# A nanobody against the polar surface of L-ectoine synthase

A surface rich in charged side chains is comfortable in water, and a binder must compensate for every polar group it takes away from the solvent. This was the problem posed by a site on L-ectoine synthase from *Saccharopolyspora erythraea*, where acidic and basic residues lay interspersed with a few aliphatic ones across helix, loop and strand.

Target sequence: MIVRTLEEIEDTDADIKTENWRSKRIVLAREKVGFSVHETTLYAGTVNDFWYANHIEAVFVFEGEGEITDKATGETHQLKPGSLYLLNNHDKHQVRPKTDMRTVCVFNPPVTGREVHDENGVYPVIVEDEEEAAS

Starting nanobody sequence: QVQLVESGGGLVQPGGSLRLSCAASGFLFDYSSMNWVRQPPGKGLEWVSGINAFDGFTTYADSVEGRFTIIRDNDKKMVYLQMTSLKTEDTAVYYCAKDRGKFYGRSGRRSRLISEGQGTQVTVSS

Modelled complex:
């Protein structure tokens, strides 16, 4: 049995941050359970084009509101707390949060961490000290 | 609370070797990428080497590649820097640093590191 909190995941390699969203990956492929589980916040006012070609994803919205557009059909659906969408055909889609949207995401097969590495390729490491008390 | 304690520095002649150690506590070490940074006399911090949490992938600054090796031990919560073929230019205070999660973007976003320790002095001098 594994019990894990979002707080424990913060600022680890399981905490993935972009300009548009933040994903805290609380179950990864390393747990070998056949899926991964993420808490993902999509920031208000962003436009997010997603396509997970190698995974089926279910997304449950537990806070916030927004819209999702199926890029194949052009259909738009409203999202609110209690909404779920399932990308069972590796569907290309766009998500437009009206407020910050907090979601639970489940991926099958699980995210391995290599997808994140490959997504950004090689990136330069520039040293910054964000906490002044350390100096 | 993140705590990082560096050790293993000293005075060494050019061409010599040292192994630096970093003891880590207060965070999920196994989930965190770890780095070595250094501060040469009268200069700012410069990044030396990094090692990823999950895949163990290692990276090095051009100035140290082929001479330094970063190693992690998840059971002991330790990071090491094995230094060989030391040069006078390697003289610095060396700090280990925790990555503050992964930042991804097209604009070359910076990795933000936490360096909490006192550092360890390496002096390369004949």
């Amino acid at each position: 049995m594994i019990v894990r909190t979002l707080e424990e995941i913060e600022d680890t390699d399981a905490d993935i941050k972009t300009e548009n969203w933040r994903s805290k990956r609380i179950v990864l492929a390393r747990e070998k359970v056949g899926f991964s589980v993420h808490e993902t916040t999509l920031y208000a006012g962003t436009v997010n084009d997603f396509w997970y070609a190698n995974h089926i994803e279910a997304v449950f919205v537990f806070e916030g509101e927004g819209e999702i557009t199926d890029k194949a059909t052009g259909e738009t659906h409203q999202l609110k707390p209690g909404s779920l969408y399932l990308l069972n055909n590796h569907d290309k889609h766009q998500v437009r949060p009206k407020t910050d949207m907090r979601t639970v995401c489940v991926f099958n097969p699980p995210v391995t961490g290599r997808e994140v590495h490959d997504e950004n390729g090689v990136y330069p490491v520039i040293v910054e000290d964000e906490e002044e008390a350390a100096s | 609370q993140v705590q990082l304690v560096e050790s293993g520095g000293g005075l060494v002649q050019p061409g010599g070797s040292l192994r630096l150690s970093c003891a880590a506590s207060g965070f999920l070490f196994d989930y965190s990428s770890m780095n070595w940074v250094r501060q040469p006399p009268g200069k700012g911090l410069e990044w030396v080497s990094g090692i990823n949490a999950f895949d163990g992938f290692t990276t090095y600054a051009d100035s140290v590649e082929g001479r330094f090796t970063i190693i992690r031990d998840n059971d002991k919560k330790m990071v090491y820097l094995q230094m060989t073929s030391l040069k006078t230019e390697d003289t610095a205070v060396y700090y280990c640093a925790k990555d503050r999660g992964k930042f991804y973007g097209r604009s070359g976003r910076r990795s933000r590191l936490i360096s909490e320790g006192q550092g360890t002095q390496v002096t390369v001098s004949s």

All structures and binding effects described here were computed, not measured. Residues are numbered sequentially along each chain rather than by an antibody convention. Each variant was made from, and compared with, the best design up to that point, called the reference.

## The region around target D13

The F54Q variant looked like a step backward in predicted binding. In the starting design, binder F54 in CDR2 rested against target D13, A14, L28 and R30. Glutamine replaced its flat, nonpolar ring with an amide, probably a poorer cover for the target's alanine and leucine. The variant could not be placed reliably on the target, so its new contacts were unknown.

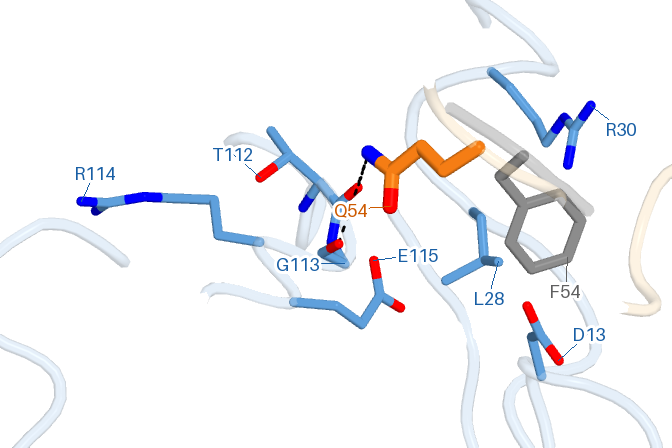
F54Q near target D13, L28 and R30, with the old side chain in gray, the new one in orange and target residues in blue. In every panel, a dashed line is a polar contact in that particular model; the text follows the consensus of the predictions, so the two can differ.

When Y31N+S33N+K102N was applied, predicted binding weakened greatly. All three original residues had engaged target D13: Y31 through the backbone, S33 through hydrogen bonds and K102 through a salt bridge. Binder Y31 had also touched target T12 and hydrogen-bonded to R4. The asparagines removed a ring and a positive charge while enlarging a small side chain. No dependable binding geometry emerged, and the loss could not be assigned to one mutation.

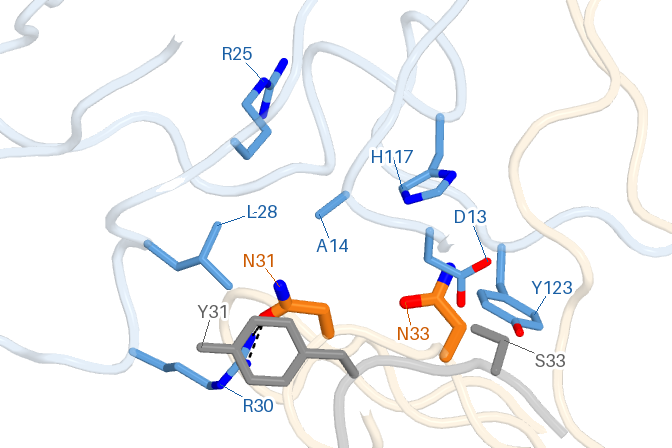
Y31N and S33N, with target residues including D13, A14, L28 and R30.

Next to the reference, S33N+F54E+F103E was predicted to bind far worse. Besides altering the serine that bonded to target D13, it removed the F54 ring and the F103 ring, which had lain against target K17. Glutamates are costly to bury, and one at position 54 might also have repelled D13. With three mutations and no trustworthy pose, these explanations remained conjecture.

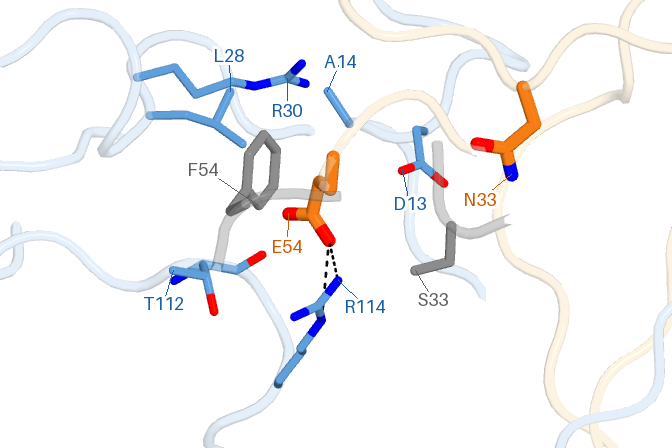
F54E and S33N, with target D13, A14, L28 and R30 among the residues drawn.

K102N alone looked like a probable setback in the prediction. The binder's lysine had lain along target D13 and I16, paired its charge with D13 and formed backbone hydrogen bonds with D15 and K17. Asparagine, shorter and neutral, kept only the bond to K17. The nanobody shifted, and binder A53 lost its hydrogen bond to D13 while several framework contacts changed. The lysine's reach and charge may have helped seat the CDR3 loop.

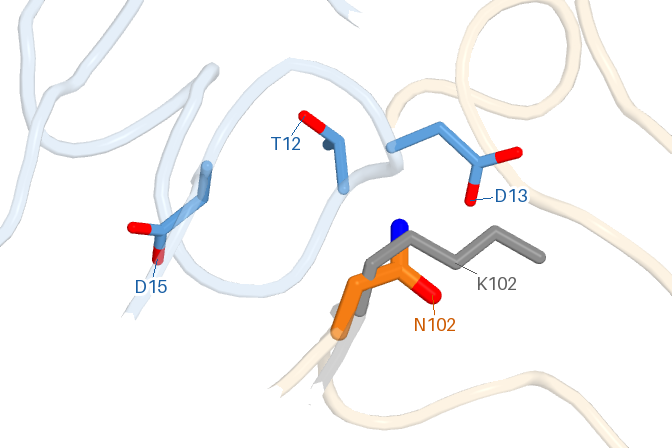
K102N beside target T12, D13 and D15, with the old binder laid onto the new pose.

With Y31W, the modelled hold on the target strengthened. Tryptophan gave up the tyrosine's hydrogen bond to target R4 but kept the backbone bond to D13. Where tyrosine had packed against T12 alone, the indole spread over target R4, I9, T12, A14 and L28. Broader burial of this partly nonpolar patch plausibly outweighed the lost bond. Elsewhere, binder R106 gained a salt bridge to target E19, and close approaches between acidic groups eased. This variant became the reference.

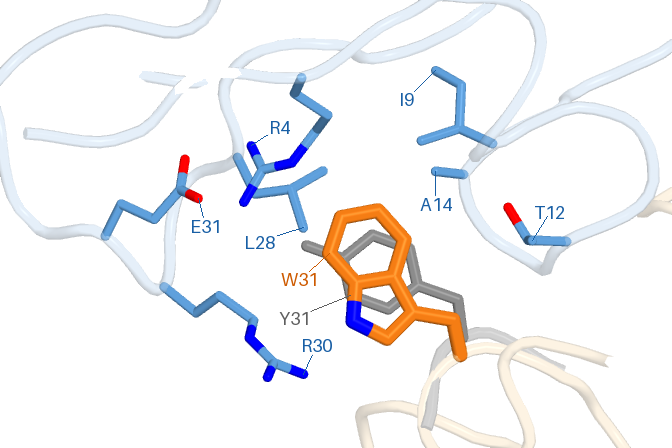
Y31W among target R4, I9, T12, A14 and L28.

## The target's C-terminal tail

Compared with that reference, R110L was predicted to bind better. Binder R110 had rested on target I126 and formed a salt bridge with E128, whereas leucine made no lasting contact. The pose shifted, binder W47 left target V125 and V127, and binder F54 left A14. These losses did not explain the gain, although they suggested that those tail contacts were dispensable. The reference now carried Y31W+R110L.

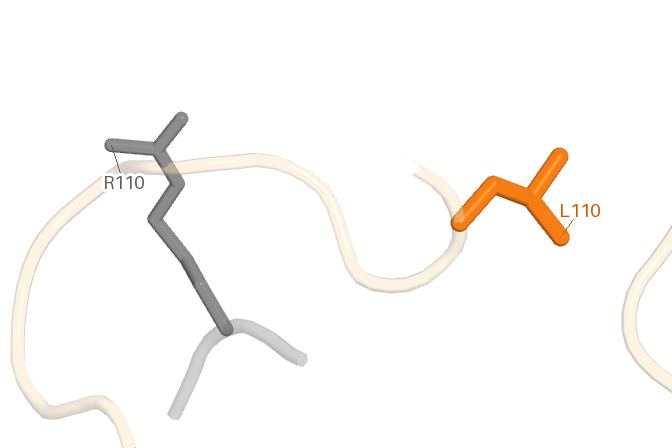
R110L with the old binder laid onto the new pose and no target residue close enough to be drawn.

## The target strand from D15 to K17 and its flanks

The F57I+K102R+F103H variant looked like a wash in predicted binding. Binder position 57 had no steady partner before or after. Arginine at 102 preserved the lysine's packing on target D13 and I16 and its backbone bonds to D15 and K17, adding a hydrogen bond to the backbone of E131. Histidine lay against K17 as phenylalanine had. Binder Y104 gained contacts while W31 lost target I9. The contacting side chains apparently stayed similar enough to do the same work, and the reference was retained.

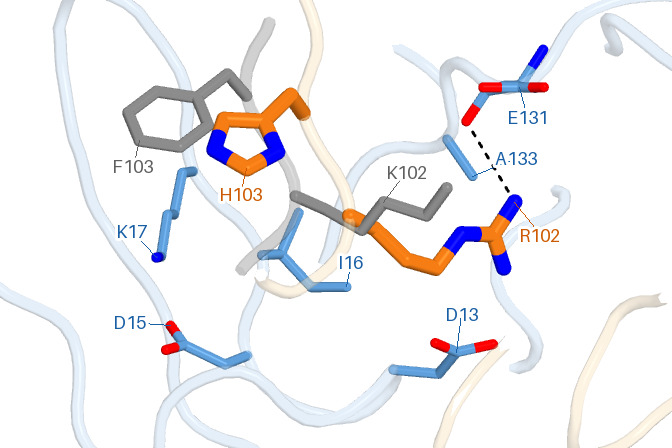
K102R and F103H with target D13, D15, I16, K17 and E131.

When N52F+D55L+G101R was introduced, computed binding fell sharply. Binder N52 had only grazed target D13, and D55 had no regular partner, but G101 had made a backbone hydrogen bond with target D11. Glycine allows close approaches and unusual backbone angles, so arginine may have disrupted this part of the loop. The variant had no reliable pose, however, and the two new hydrophobic residues could also have been responsible.

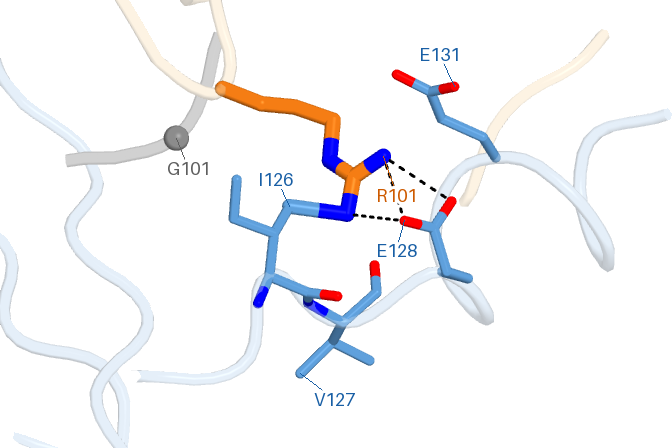
G101R with target I126, V127, E128 and E131, the old binder laid onto the new pose.

Against the reference, L28R+K102Q+G105D was expected to bind worse. The binder's L28 had touched target T12. Arginine there found a salt bridge to target E8, but also came near the positive charge of R4. Glutamine at 102 kept the backbone bonds to the strand and the contact with I16, and reached target H117, but no longer packed on D13. Binder D105 settled against the similarly acidic target E19. The pose moved, and like-charge encounters or the lost D13 contact may have outweighed the additions.

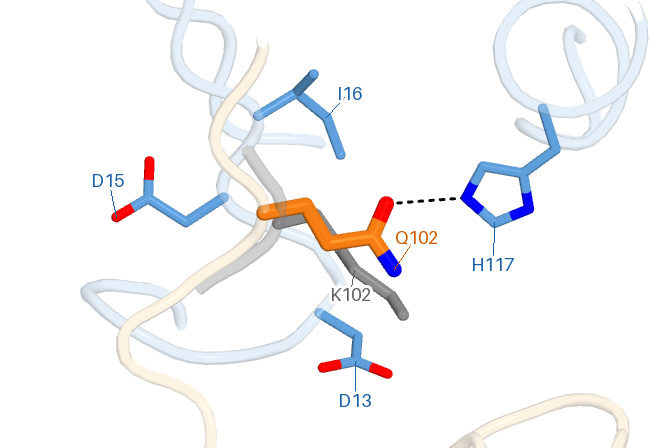
K102Q near target D13, D15, I16 and H117, with the old binder laid onto the new pose.

F103H by itself appeared to make little difference to predicted affinity. Both rings lay against target K17, suggesting that a smaller, more polar ring could serve this lysine about as well. Binder N52 and T59 picked up contacts with the target's tail, while binder L28 lost target T12. The mutation was not kept.

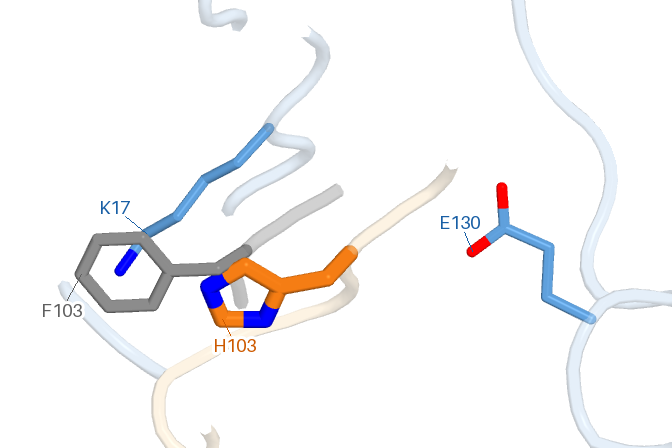
F103H with target K17 and E130.

With K102R alone, modelled binding persisted essentially unchanged. Arginine reproduced the lysine's packing on target D13 and I16 and its backbone pairing with D15 and K17, as suited another long, cationic side chain. New hydrogen bonds from binder R102 and Y104 to the backbone of target G113 brought no evident benefit, and the reference kept its lysine.

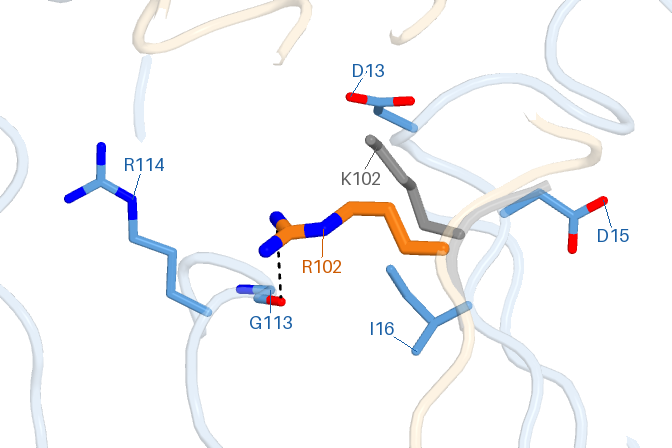
K102R with target D13, D15, I16, G113 and R114.

Relative to the reference, W31K+Y104R+G105H bound far worse in the prediction. Binder W31 had covered the patch around target I9 and A14, while Y104 had packed on I16 and V116 and paired its backbone with K17. G105 had made no steady contact. Flexible cations were probably poor substitutes for rings on these nonpolar surfaces, and K31 might have been repelled by target R4. No credible pose emerged, and the individual effects could not be separated.

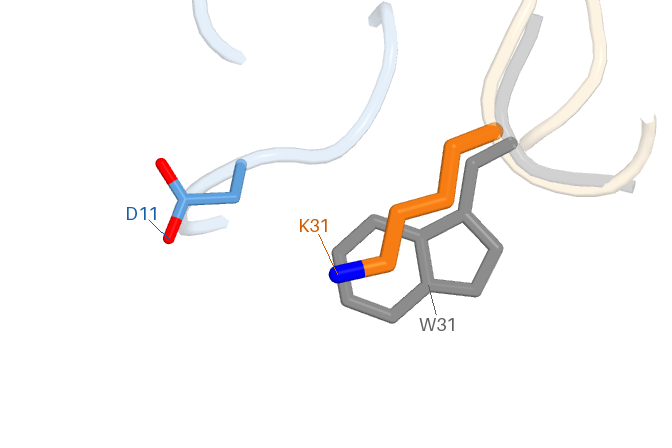
W31K with target D11, the old binder laid onto the new pose.

The R100Y+K102N+F103Y variant looked like a step down in computed binding. Binder Y100 kept the backbone hydrogen bond to target K17 and added packing on D11, while Y103 both touched and hydrogen-bonded to K17. Asparagine at 102 this time retained the lysine's contacts, so lost local interactions did not explain the result. Two positive charges had gone from a loop facing acidic residues, however, and in the shifted pose binder D99 approached target D13 and binder D62 approached target E131. Poorer charge balance was a plausible cause.

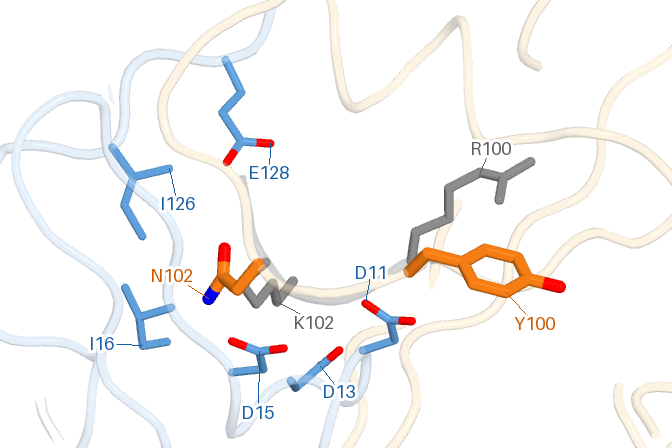
K102N and R100Y near target D11, D13, D15 and I16, with the old binder laid onto the new pose.

When K102R+G105D+S111R was applied, predicted binding strengthened slightly. Binder R102 kept the packing and strand pairing and formed a salt bridge with target D13, which the lysine in the reference no longer made. Neither D105 nor R111 touched the target steadily, but the pose shifted, bringing binder F103 onto target T18 and binder R106 onto E19. Since K102R alone had been neutral, the small gain may have come from how the combination positioned the loop. All three mutations were kept.

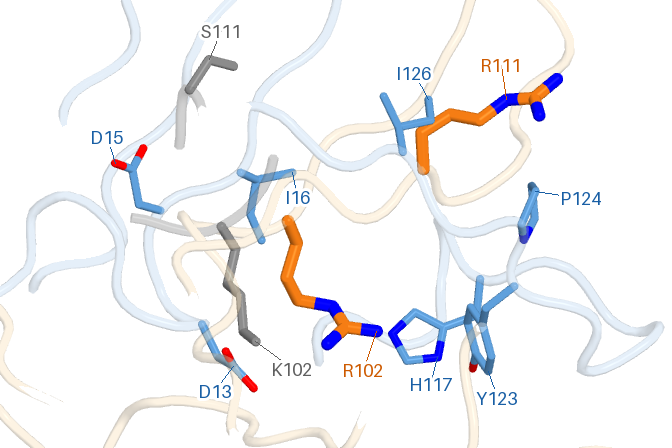
K102R and S111R, with target residues including D13, D15, I16 and H117.

## The interface as a whole

The best design carried Y31W+K102R+G105D+R110L+S111R. It was predicted to bind far better than the starting nanobody, with moderate confidence in the modelled interface.

Final nanobody sequence: QVQLVESGGGLVQPGGSLRLSCAASGFLFDWSSMNWVRQPPGKGLEWVSGINAFDGFTTYADSVEGRFTIIRDNDKKMVYLQMTSLKTEDTAVYYCAKDRGRFYDRSGRLRRLISEGQGTQVTVSS

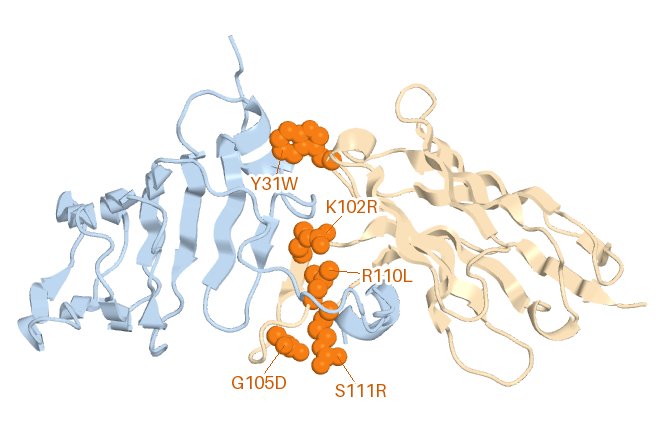
The final complex, with the target in pale blue, the binder in pale orange and side chains that differ from the start as orange spheres.

The predictions favored a binder that paired its backbone with target D11, D13, D15 and K17, through positions 101, 31, 102 and 104, and flanked those bonds with rings. Tryptophan was preferred to tyrosine at 31, and phenylalanine to glutamine at 54. Position 102 suited a long cation, either lysine or arginine, and 103 accepted phenylalanine or histidine. At 110, leucine was favored over arginine despite making no steady contact.

Keeping binder S33, G101 and Y104 also seemed prudent, although they were changed only in combinations. The predictions argued against replacing the rings at 31 and 54 with flexible polar side chains and, less directly, against stripping positive charge from the part of CDR3 facing target D11, D13 and D15.